Interviewer: The binder, a nanobody, covers a helical face and a neighbouring strand of a DUF2188 domain-containing protein.

The target is MLIRLQCEQRQWRVLHPDRPEPIEFRDGARAYDFAEALARLHFVDTGQRAAVRVEASGAYVEAVSYG

The starting nanobody is QVQLAETGGGLVQPGGARTLSCAASESILSFLMFGWYRQAPGKPRELVAEISRKSKAFYGDSLKGRFTISRDNAANTVNLQMNNLAPEDTALYYCNAVEIIGGFGYHYWGQGTQVTVSS

What does that surface offer?

Designer: The target's helix presents hydrophobic Phe34, Leu41 and Val44 among charged Arg40 and Asp45, while Glu24 exposes backbone on the strand. Every structure and binding change here is a computational prediction, not an observation. Changes are always in the nanobody, numbered sequentially along its chain.

Interviewer: The first candidate is p.Ser52Thr, in CDR2, where serine hydrogen-bonds to target Asp45. Is it predicted to bind more tightly than the start?

Designer: No, far less tightly, and no reliable pose emerges. Threonine keeps the hydroxyl, so its extra methyl may crowd the site.

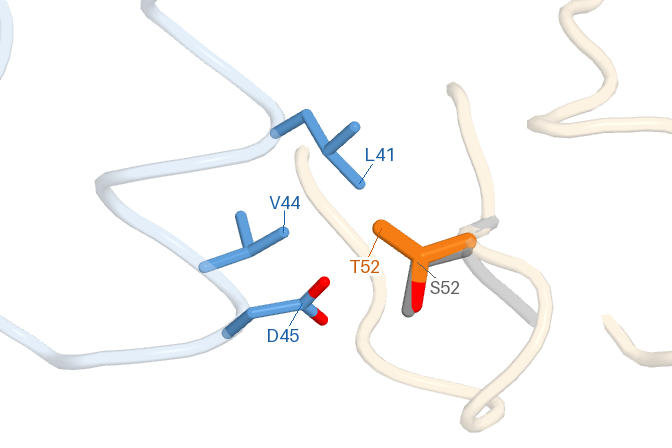
Here p.Ser52Thr appears beside target Leu41, Val44 and Asp45, with the old side chain gray, the new orange and the target blue. Throughout, dashed lines are the polar contacts of just the one model drawn; the description keeps to bonds found in a majority of the models.

Interviewer: In CDR3, Ile100 rests against target Arg19, Ile23 and Phe34, which Tyr106 only grazes. Say whether p.Ile100Phe with p.Tyr106Phe raises predicted binding.

Designer: It doesn't; it lowers it sharply, leaving no trustworthy pose. A ring may not fit the isoleucine's niche, though either change could be responsible.

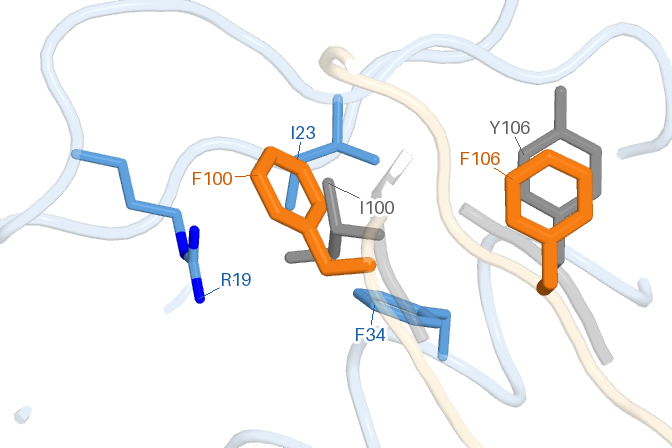
Changes p.Ile100Phe and p.Tyr106Phe appear with target Arg19, Ile23 and Phe34.

Interviewer: His107 in CDR3 touches target Arg30, Asp33 and Phe34, and hydrogen-bonds to Arg30's backbone. Would you expect p.His107Phe to loosen the hold?

Designer: No, the predicted hold is about unchanged. Phenylalanine keeps the Asp33 and Phe34 contacts but loses Arg30, and binder Gly105 loses its backbone bond to target Glu24. Hydrophobic packing may compensate. The start remains the current lead.

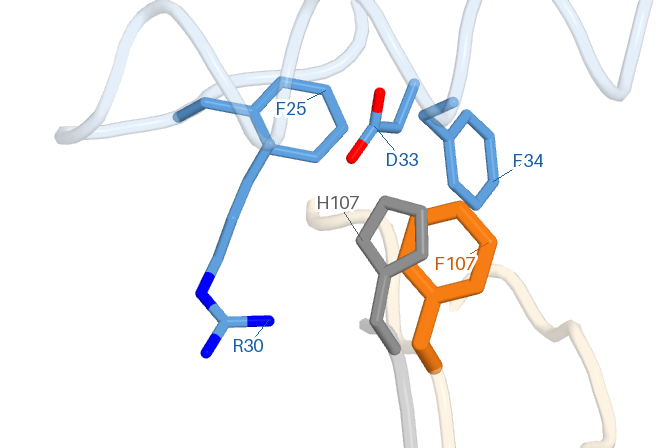
Change p.His107Phe appears with target Arg30, Asp33 and Phe34.

Interviewer: Met33 in CDR1 leans on target Leu41, and Glu99 in CDR3 brushes target Phe34. What's the computed outcome of p.Met33Leu with p.Glu99Arg?

Designer: An improvement, so both enter the current lead. Leu33 reaches target Ala37 as well as Leu41, although Gly105's backbone bond disappears. Branched leucine may fit the helix better, but Arg99, while still peripheral, reverses a charge and could also contribute.

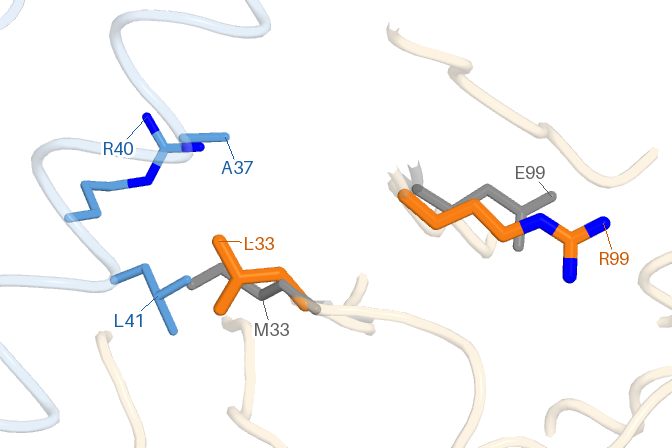
Changes p.Met33Leu and p.Glu99Arg appear with target Ala37, Arg40 and Leu41.

Interviewer: Next come p.Leu33Phe, at that Ala37 and Leu41 contact, and p.Ile100Tyr, at the Arg19, Ile23 and Phe34 niche. How is the modelled bound state affected?

Designer: It is strongly destabilised, with no dependable pose. Both candidates with a ring at 100 fare badly, suggesting limited room, though neither isolates it.

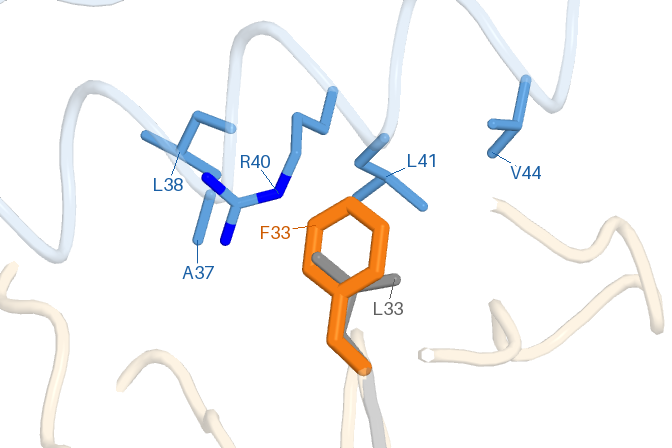
Change p.Leu33Phe appears with target Ala37, Leu38 and Leu41.

Interviewer: Phe58 in CDR2 lies against target Arg40, Phe43, Val44 and Tyr66; Gly105 skims Ile23, Glu24, Phe25 and Phe34. Would p.Phe58Leu with p.Gly105Lys lose grip?

Designer: Yes, its predicted grip loosens greatly, and its placement is uncertain. Leucine may underfill the ring's broad patch, or lysine may crowd the strand.

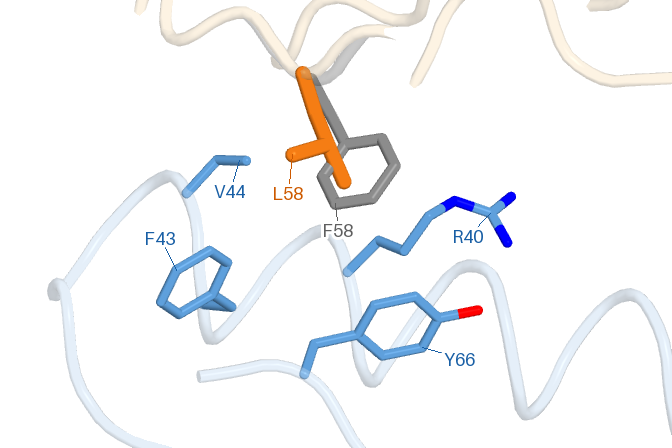
Change p.Phe58Leu appears with target Arg40, Phe43, Val44 and Tyr66.

Interviewer: Val98 in CDR3 touches target Phe34, and His107 still bonds to Arg30. Does p.Val98Ile with p.His107Phe bind more tightly than the current lead?

Designer: Yes, more tightly in the prediction, and both are kept. Ile98 stays on Phe34, and Phe107 covers Arg30, Asp33 and Phe34 without the hydrogen bond. Since p.His107Phe alone was neutral, isoleucine's extra carbon may help, but that comparison had a different background.

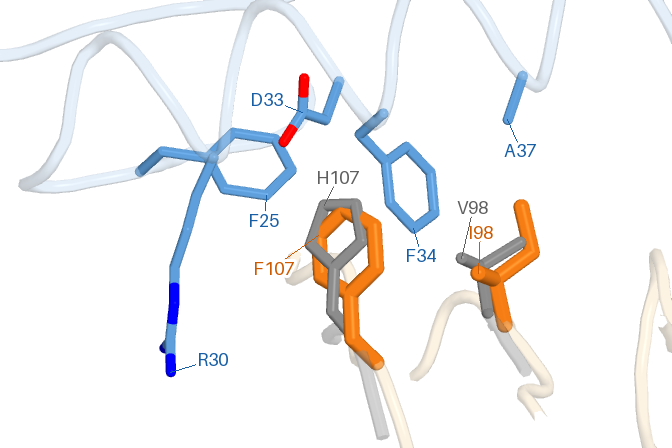
Changes p.Val98Ile and p.His107Phe appear with target Arg30, Asp33 and Phe34.

Interviewer: Ser52 bonds to target Asp45, and Phe104 in CDR3 lies on target Glu24. Say whether p.Ser52Asn with p.Phe104Lys raises predicted binding.

Designer: It doesn't; it lowers it substantially. Asn52 keeps the bond and adds contact with target Leu41, but Lys104 only skirts Ile23 and Glu24. Opposite charge may not replace the ring's packing, or asparagine may be too bulky.

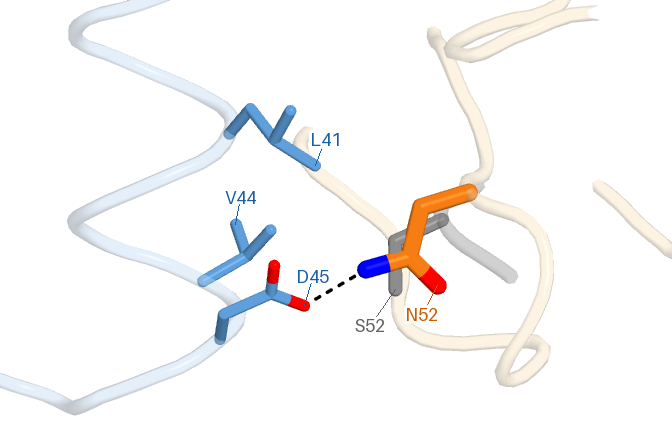
Change p.Ser52Asn appears with target Leu41, Val44 and Asp45.

Interviewer: Arg99 and Gly105 both brush target Phe34, the glycine also bordering the strand. Would you expect p.Arg99Lys with p.Gly105Gln to loosen the hold?

Designer: Yes, it is predicted to loosen drastically, with no settled pose. Lysine preserves the charge, so I suspect the added side chain at 105 more.

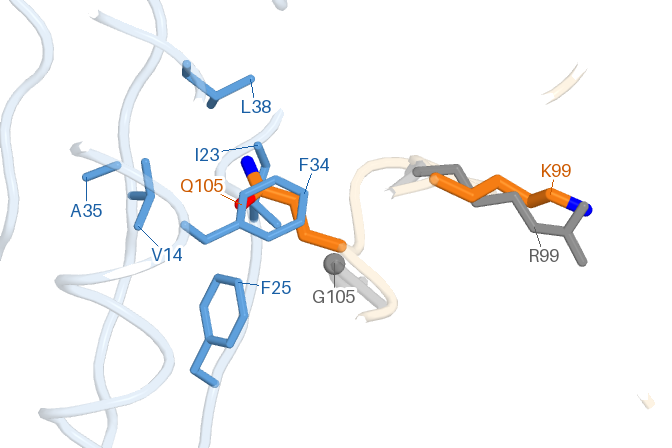
Changes p.Arg99Lys and p.Gly105Gln appear with target Ile23, Phe25 and Phe34.

Interviewer: In CDR2, Glu50 forms a salt bridge with target Arg40, near Ser52's bond to Asp45. What's the computed outcome of p.Glu50Met with p.Ser52Leu?

Designer: A large reduction, without a credible pose. Neither replacement can maintain those polar interactions, which probably leaves two target charges poorly partnered.

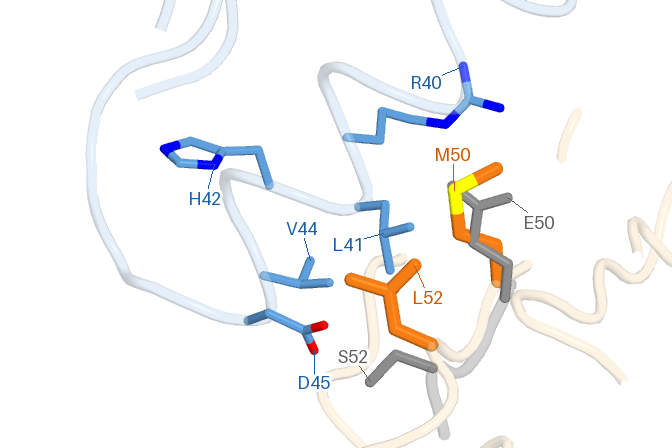
Changes p.Glu50Met and p.Ser52Leu appear with target Arg40, Leu41 and Asp45.

Interviewer: Leu33 covers target Ala37 and Leu41, and Gly105 borders the strand. How do p.Leu33Ser and p.Gly105Ser affect the modelled bound state?

Designer: It is severely destabilised, and no clear pose remains. Serine gives up hydrophobic surface at 33 and may restrict the backbone at 105; either could matter.

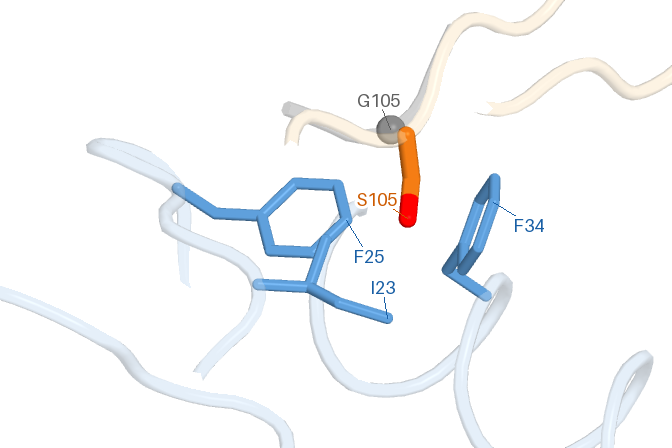
Change p.Gly105Ser appears with target Ile23, Phe25 and Phe34.

Interviewer: Lys56 in CDR2 touches target Val44, while Phe107 covers Arg30, Asp33 and Phe34. Would p.Lys56Pro with p.Phe107Arg lose grip?

Designer: Yes, the predicted grip is far looser and the pose unresolved. Proline might distort CDR2, and arginine might be repelled by target Arg30.

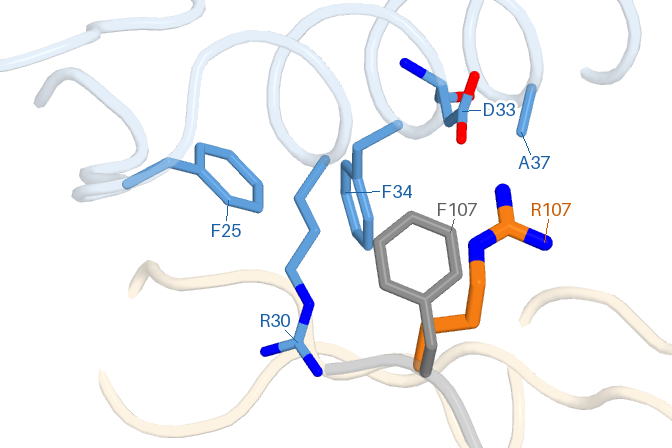
Change p.Phe107Arg appears with target Arg30, Asp33 and Phe34.

Interviewer: Take Phe58, on the target's Arg40, Phe43, Val44 and Tyr66 patch, and Phe104, on Glu24. Is p.Phe58Asp with p.Phe104Gln predicted to bind more tightly?

Designer: No, much less tightly. Both new side chains make only glancing contact. Binder Glu50 and Lys56 gain contacts, but Leu33 leaves target Ala37 and Leu47 leaves Arg40. Losing two rings probably sacrifices too much packing.

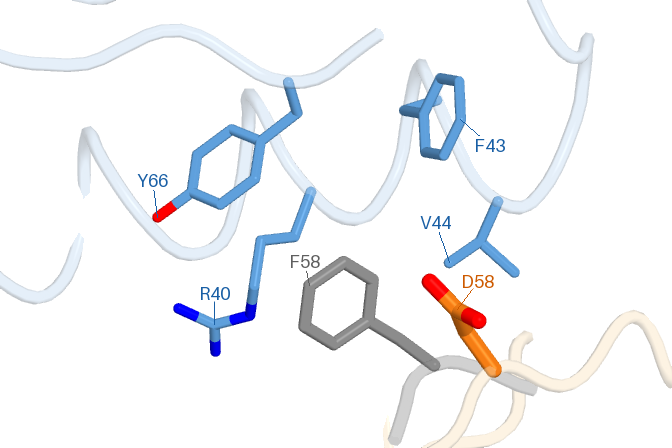
Change p.Phe58Asp appears with target Arg40, Phe43, Val44 and Tyr66.

Interviewer: Now p.Phe58Asp comes with p.Lys56Gln, where lysine touches target Val44. Say whether that raises predicted binding.

Designer: It doesn't; it lowers it heavily. Gln56 touches Val44 and Asp45, but binder Lys54 loses Asp45, and Asp58 retains only Val44. The shared aspartate is the likely culprit, being small and charged on a largely hydrophobic patch.

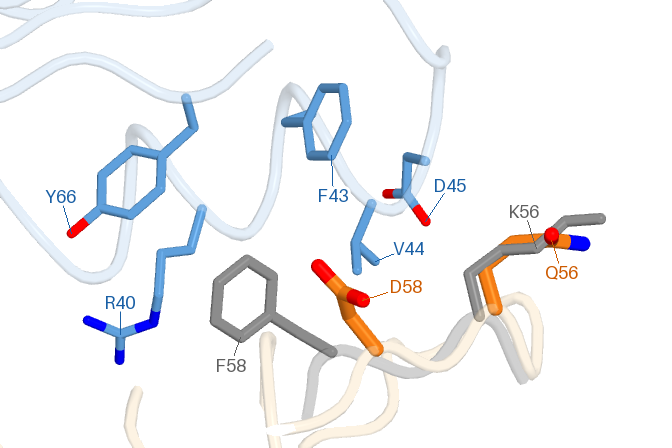
Changes p.Lys56Gln and p.Phe58Asp appear with target Phe43, Val44 and Asp45.

Interviewer: Ala57 in CDR2 grazes target Val44, and Gly103 in CDR3 bonds backbone to backbone with Glu24. Would you expect p.Ala57Met with p.Gly103Ser to loosen the hold?

Designer: No, the predicted hold is essentially unchanged, so neither is kept. Met57 stays marginal, and Ser103 preserves the bond, presumably because it needs no side chain. Binder Gly102 gains a bond to target Arg19, while Phe58 loses Phe43.

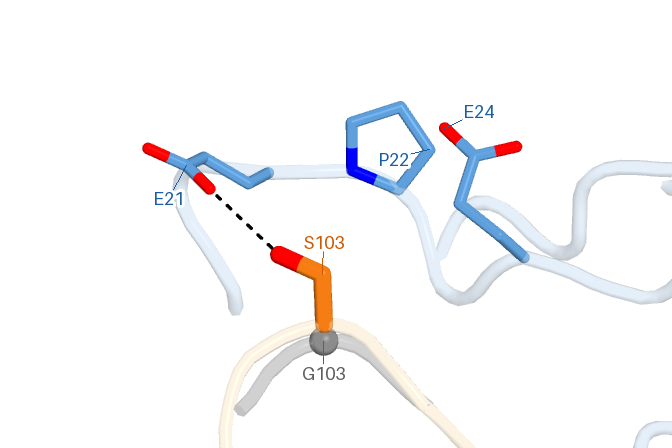
Change p.Gly103Ser appears with target Glu21, Pro22 and Glu24.

Interviewer: The binder's own Phe34, in CDR1, has no lasting contact with the target. What's the computed outcome of p.Phe34Ile?

Designer: An improvement, making this the current lead. Ile34 doesn't engage the target either, but binder Leu32 now meets target Leu41. The smaller side chain may let CDR1 settle differently.

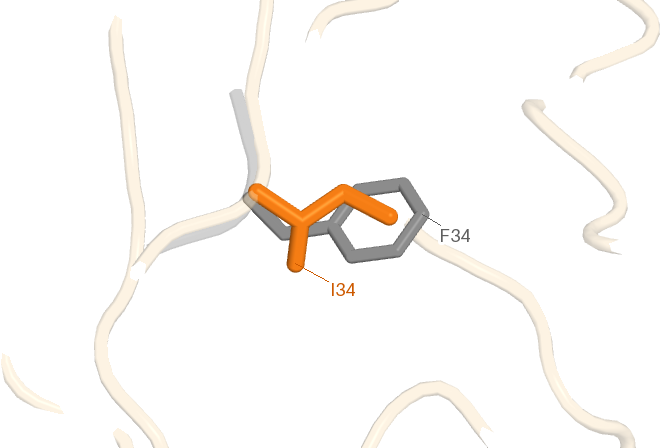
Change p.Phe34Ile appears with no target residue close enough to draw.

Interviewer: Phe104 rests on target Glu24, with Gly105 beside the strand. How do p.Phe104Trp and p.Gly105Asp affect the modelled bound state?

Designer: It is greatly destabilised. Trp104 spreads across target Glu24, Phe25 and Arg26, and binder Tyr106 gains Ile23, Phe25 and Phe34. However, Asp105 has no persistent contact and Gly103's backbone bond breaks. The loop seems to shift, and the added contacts don't compensate.

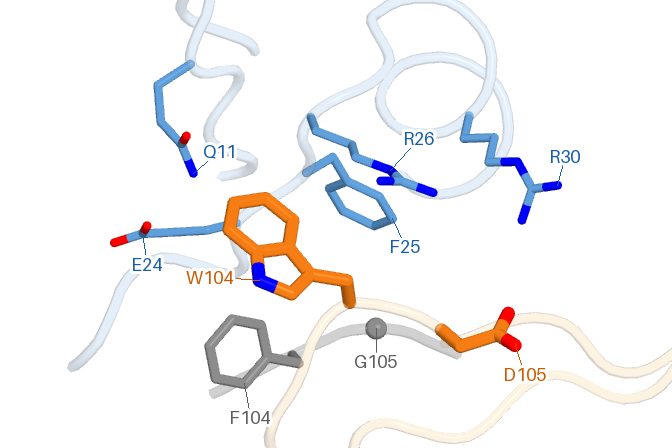
Changes p.Phe104Trp and p.Gly105Asp appear with target Glu24, Phe25 and Arg26.

Interviewer: Which design comes out best overall?

Designer: The one carrying p.Met33Leu, p.Phe34Ile, p.Val98Ile, p.Glu99Arg and p.His107Phe. It is predicted to bind far better than the start, with a confidently modelled interface.

Its sequence is QVQLAETGGGLVQPGGARTLSCAASESILSFLLIGWYRQAPGKPRELVAEISRKSKAFYGDSLKGRFTISRDNAANTVNLQMNNLAPEDTALYYCNAIRIIGGFGYFYWGQGTQVTVSS

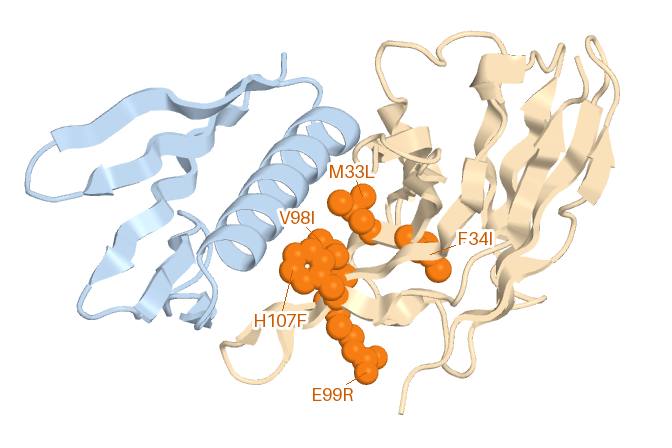
The final complex shows the target pale blue, the binder pale orange and the changed side chains as orange spheres.

Interviewer: What does this target want from a binder?

Designer: The predictions favor aliphatic packing: Leu32 and Leu33 on target Leu41, and Ile98 and Ile100 around target Phe34, with isoleucine at binder position 34 helping indirectly. They favor rings at 58, 104 and 107. Target Arg40 is met by Glu50, Tyr37 and Leu47, Asp45 by small, polar Ser52, and Glu24 by the backbone at 103.

They disfavor enlarging 52, putting rings at 100, removing the ring at 58 or 104, and replacing Gly105. Most of those changes come in pairs, so the individual warnings remain inferences.